The target is the bacterial cobalamin biosynthesis protein CbiX, or possibly one domain of it: MRTHSKIAIILVDHGSQHAEANDMLVEVARLVKTQAGGAIVEHAHMELAEPTVEQAFEACLAKGAEHVAVLPYFLAPGRHSTVDIPRLAAEAAGKFPGITYTVTEPLGIDWRMIDLVLRRVDEALAPEASRR

The starting antibody Fv, numbered sequentially along each chain, was: VH: QVQLQQSDAELVKPGASVKISCKASGYNFTNHLMHWAKQKPEQGLEWIGYIFPGDGTTKYNEKFKGKATLTADKSSSTAYMQLNSLTSEDSAVYFCKRDQPGHWGQGTTLTVSS VL: DIQMTQSPASLSVSVGETVTITCRASENIRLALAWYQQKQGKSPQLLVYAASKLADGVPSRFSGSGSGTQYSLKINSLQSEDFGSYYCQHGLNSRETFGGGTRLEIK

All structures and binding outcomes described here were computed, not measured.

The first design changed heavy-chain Tyr50 to Asn, and predicted binding was greatly reduced. The tyrosine, in CDR-H2, had hydrogen-bonded to the target's Glu91, whereas the new complex could not be placed with confidence. Asparagine can also donate a hydrogen bond, but it was probably too short to span the gap.

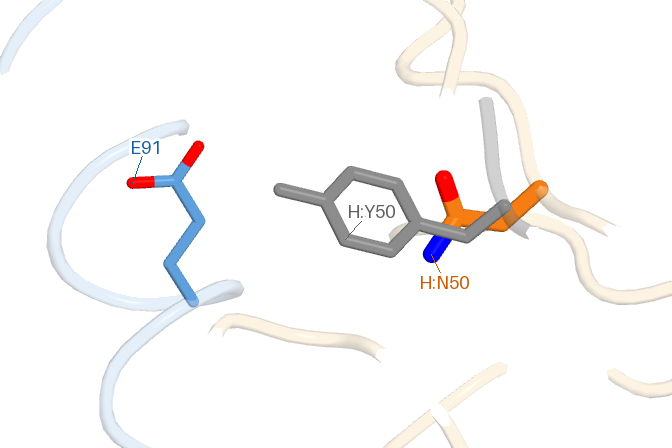
Heavy-chain Tyr50 to Asn near Glu91, with the old side chain in gray, the new one in orange and the target in blue. Only one of the repeated predictions is pictured each time, with dashes for its possible hydrogen bonds; only those that persist from model to model count as bonds in the text.

Changing light-chain Ala34 to Gln made the antibody much less likely to bind, by the model. This CDR-L1 alanine had rested against the target's Pro97. No reliable arrangement emerged with glutamine, whose long, polar side chain may have crowded a spot suited to a methyl group.

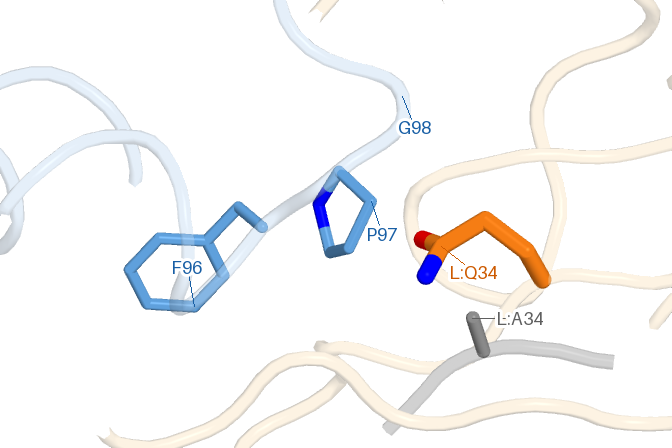
Light-chain Ala34 to Gln beside the target's Phe96, Pro97 and Gly98.

With heavy-chain Leu33 changed to Pro, predicted binding was weaker. The leucine, in CDR-H1, had lain against Ala90 and Glu91 on a target helix, and the binding geometry became uncertain without it. Proline has less reach and constrains the backbone, either of which could have mattered.

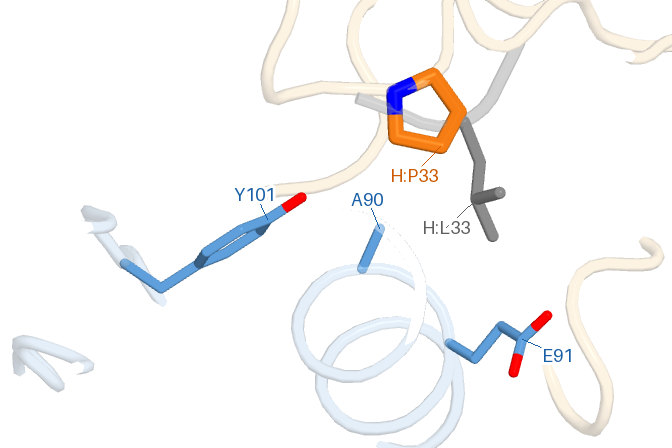
Heavy-chain Leu33 to Pro with the target's Ala90, Glu91 and Tyr101.

Heavy-chain Leu33 to Asn was predicted to be severely damaging, and again the model found no convincing fit. Asparagine is branched like leucine but polar. Together, the two replacements suggested that the surface at the target's Ala90 needed a nonpolar side chain with leucine's reach.

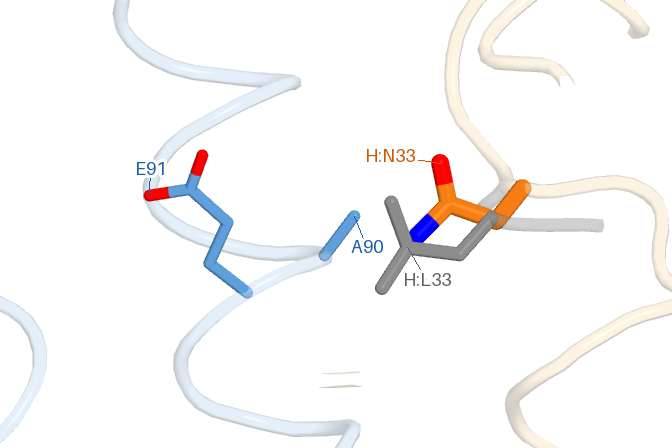
Heavy-chain Leu33 to Asn near the target's Ala90 and Glu91.

Next came light-chain Ser94 to Val, which reduced predicted binding. In CDR-L3, the serine had hydrogen-bonded to the backbone of the target's Glu91. Valine still touched that residue but had no hydroxyl, and nonpolar contact was apparently a poor substitute.

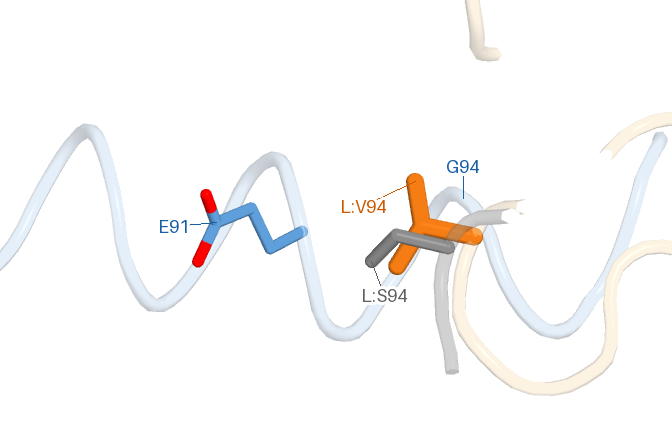
Light-chain Ser94 to Val beside the target's Glu91 and Gly94.

When heavy-chain Asn31 was changed to Arg, predicted binding improved. This CDR-H1 position kept its backbone hydrogen bond to the target's Tyr101, while the longer side chain reached the target's Pro86. The gain plausibly came from laying arginine's carbon chain against the proline ring, since no new salt bridge appeared. This became the best design so far, and later designs kept the arginine.

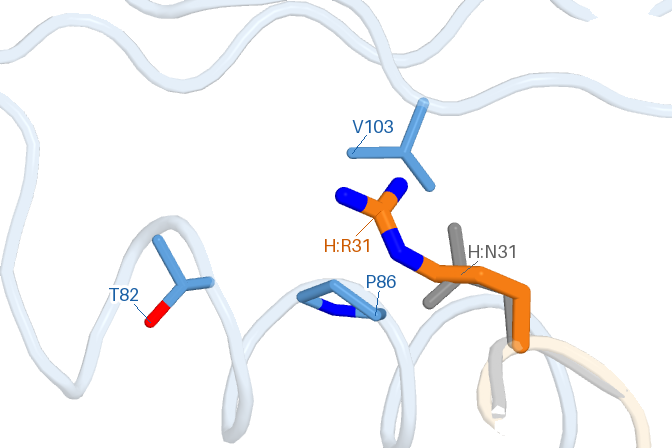
Heavy-chain Asn31 to Arg with the target's Thr82, Pro86 and Val103.

Light-chain Asn93 to Ala gave weaker predicted binding than the best design so far. The CDR-L3 asparagine had only grazed the target's Lys95, and alanine made no lasting contact. So small a difference did not readily explain the result.

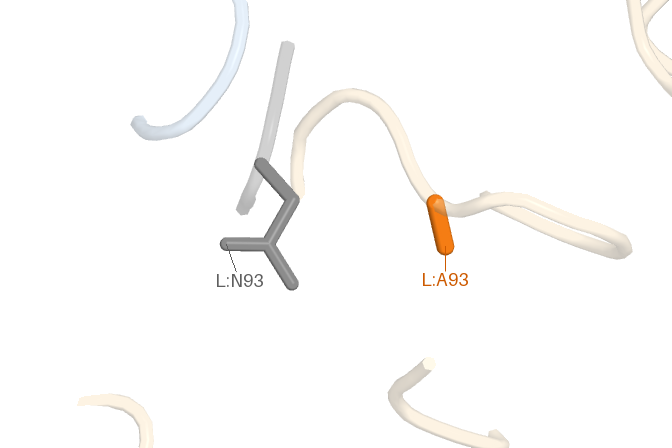
Light-chain Asn93 to Ala, with the old binder overlaid on the new pose and no target residue near enough to draw.

Changing light-chain Gly91 to Leu left the antibody less likely to bind, by the model. The glycine, also in CDR-L3, had brushed the target's Gly94 and Lys95, whereas leucine pressed against Lys95 and Pro97. However, heavy-chain His32 lost its hydrogen bond to the target's Tyr101, and light-chain Ala32 and Gln89 lost their packing against the target's Phe96 and Pro97, respectively. The added bulk seemed to make its own contacts at the expense of others.

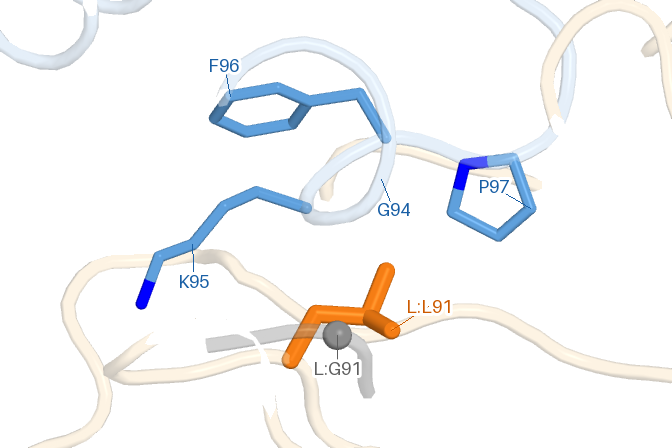
Light-chain Gly91 to Leu alongside the target's Gly94, Lys95, Phe96 and Pro97.

Heavy-chain Pro101 to Leu was predicted to be damaging. Both residues lay against the target's Thr100 from CDR-H3. With leucine, though, neighboring heavy-chain Gln100 lost its hydrogen bond to the target's Gly98 backbone and its contact with Tyr101, and light-chain Ala34 came away from the target's Pro97.

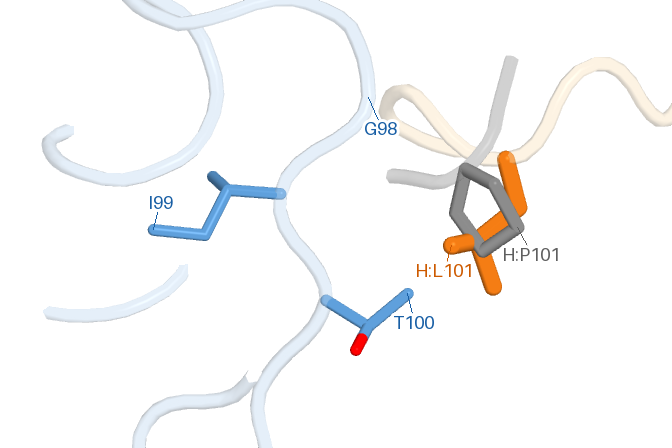
Heavy-chain Pro101 to Leu near the target's Gly98, Ile99 and Thr100.

Predicted binding was also reduced by heavy-chain Pro101 to Tyr. Contact with the target's Thr100 survived and no other losses appeared, so the contacts offered no explanation. One inference fitting both replacements was that proline's rigid ring helped hold the short CDR-H3 in shape.

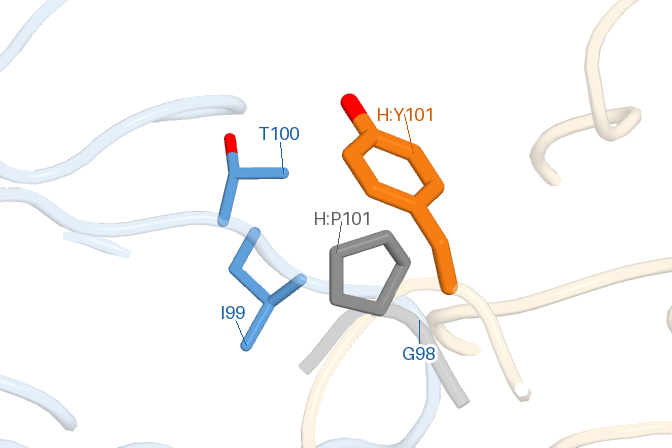
Heavy-chain Pro101 to Tyr near the target's Gly98, Ile99 and Thr100.

Changing heavy-chain Gln100 to Asn made predicted binding far stronger. Glutamine had touched the target's Ala93, Pro97, Ile99 and Tyr101 and hydrogen-bonded to the Gly98 backbone. Asparagine, one carbon shorter, bonded instead to the backbone of Ala93, Phe96 and Ile99 while still lying against Ala93 and Tyr101. Its amide seemed well placed for the backbone groups exposed where the target's helix gave way to a loop.

Nearby, heavy-chain Gly102 gained a backbone-to-backbone hydrogen bond with the target's Pro97, and light-chain Leu46 and Tyr49 settled against Pro97 and Phe96, respectively. The contacts of heavy-chain His32 and light-chain Ala32 and Gln89 that had been lost with light-chain Leu91 were lost here too, so they were apparently dispensable given a better fit elsewhere. The change was carried forward.

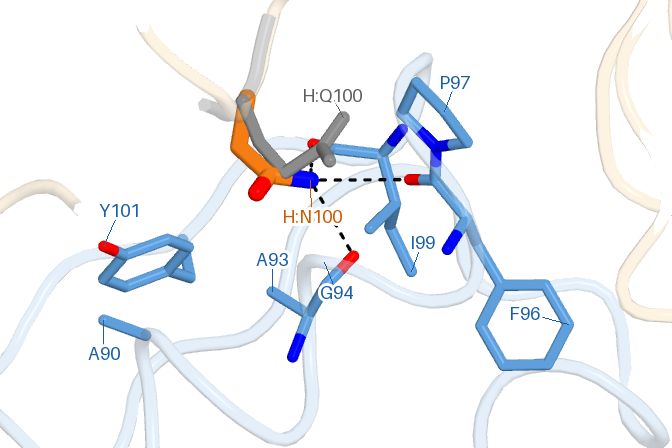
Heavy-chain Gln100 to Asn among the target's Ala93, Phe96, Pro97, Ile99 and neighboring residues.

With light-chain Ala32 changed to Ser, predicted binding was essentially unchanged. The CDR-L1 alanine had only skimmed the target's Lys95 and Phe96, while serine hydrogen-bonded to the Lys95 backbone. Other contacts formed, including one between light-chain Leu31 and the target's Leu61, but heavy-chain Gly102 and light-chain Leu46 let go of the target's Pro97. Gains and losses appeared to cancel, and alanine stayed.

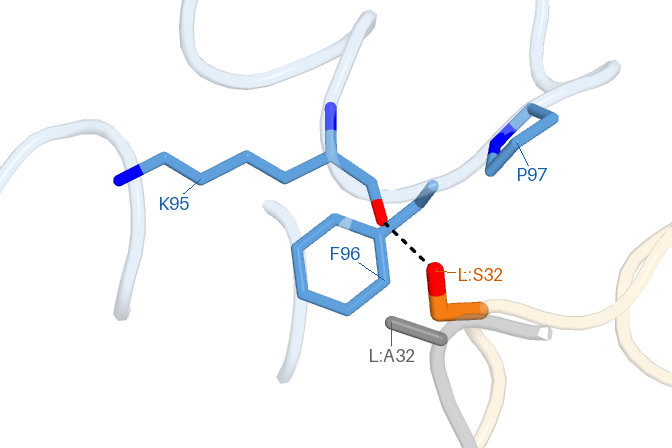
Light-chain Ala32 to Ser beside the target's Lys95, Phe96 and Pro97.

The next design combined heavy-chain Asp99 to Ser with light-chain Lys53 to Arg, and the pair was predicted to be advantageous. The CDR-H3 aspartate had scarcely met the target's Gly94, and serine made no steady contact. In CDR-L2, lysine had rested on the target's Leu61. Arginine kept that contact, reached Gly64 and hydrogen-bonded to the backbone of Leu61 and Ala65, although heavy-chain His32 lost its packing with the target's Tyr101. Arginine's guanidinium group suits the free carbonyls at a helix end, but neither change was tested alone, so neither could be given the credit. Both were kept.

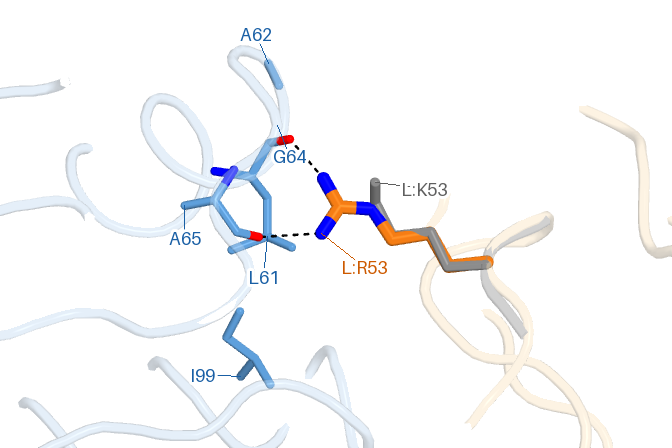
Light-chain Lys53 to Arg with the target's Leu61, Ala62, Gly64, Ala65 and Ile99.

Heavy-chain His32 to Asn was predicted to be tolerated, with no clear gain or loss. Either residue made only glancing contact with the target's Tyr101, suggesting that this CDR-H1 position now contributed little. Light-chain Tyr49 gained contact with the target's Pro97, but the best design so far stood, with its histidine.

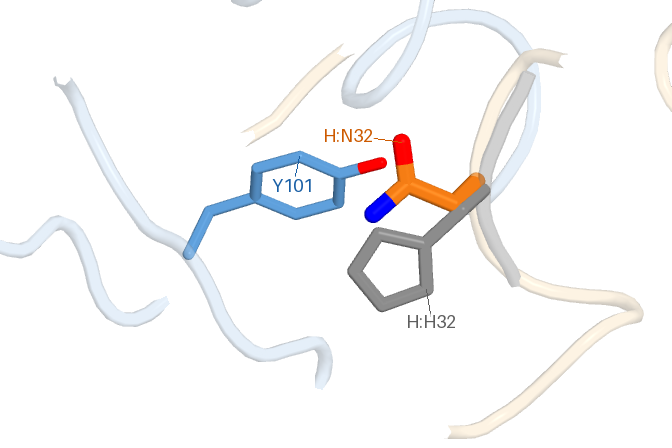
Heavy-chain His32 to Asn near the target's Tyr101.

Changing light-chain Tyr49 to Asp weakened predicted binding. This framework tyrosine had covered the target's Phe96 and Gly98. Aspartate kept those contacts, added Pro97 and hydrogen-bonded to the backbone of Gly98 and Ile99, but light-chain Arg53 lost its hold on the target's Leu61. That loss, along with the cost of burying a charge against a largely nonpolar loop, may have outweighed the new bonds.

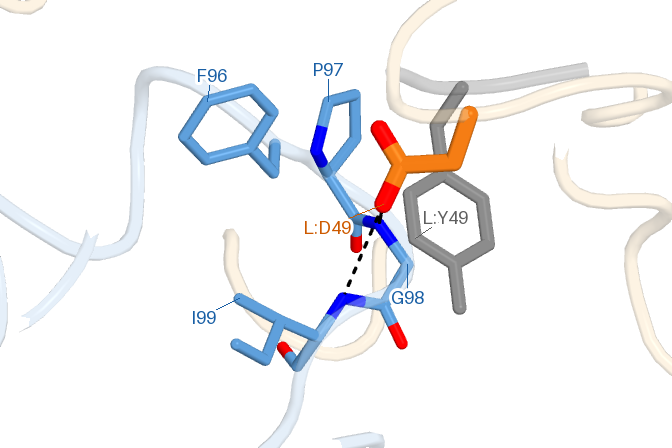
Light-chain Tyr49 to Asp beside the target's Phe96, Pro97, Gly98 and Ile99.

The best design overall carried heavy-chain Asn31 to Arg, Asp99 to Ser and Gln100 to Asn, together with light-chain Lys53 to Arg. Its predicted binding was far stronger than at the start, and its interface was modelled with confidence.

Its sequence was: VH: QVQLQQSDAELVKPGASVKISCKASGYNFTRHLMHWAKQKPEQGLEWIGYIFPGDGTTKYNEKFKGKATLTADKSSSTAYMQLNSLTSEDSAVYFCKRSNPGHWGQGTTLTVSS VL: DIQMTQSPASLSVSVGETVTITCRASENIRLALAWYQQKQGKSPQLLVYAASRLADGVPSRFSGSGSGTQYSLKINSLQSEDFGSYYCQHGLNSRETFGGGTRLEIK

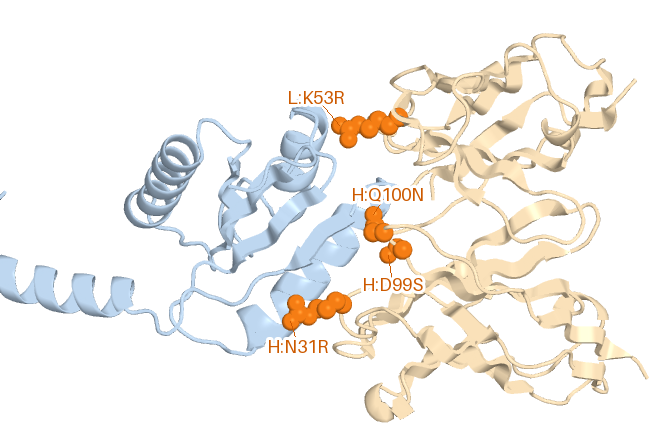
The final complex, with the target in pale blue, the antibody in pale orange and the changed side chains as orange spheres.

The predictions favored a binder that gripped both the target's helix around Ala90 and the loop after it. On the helix, they favored a long hydrogen-bond donor for Glu91 (heavy-chain Tyr50), a nonpolar partner for Ala90 (heavy-chain Leu33) and a side chain able to reach Pro86 (heavy-chain Arg31). Heavy-chain Phe52 also covered this helix, and salt bridges joined heavy-chain Asp55 to the target's Arg87 and light-chain Arg30 to its Glu58, though these were never varied.

At the loop, the largest predicted gain came from a short amide, heavy-chain Asn100, bonding to the target's backbone, with proline preferred beside it. The light chain fared best with small Ala34 against the target's Pro97 and aromatic Tyr49 over its Phe96. Light-chain Arg53 near the target's Leu61 was favored as part of a pair with heavy-chain Ser99.

The predictions argued against shortening the side chains facing the target's Ala90 and Glu91, adding bulk at light-chain positions 34 and 91, removing the polar groups at light-chain positions 93 and 94, and placing an acid against the target's Phe96 loop.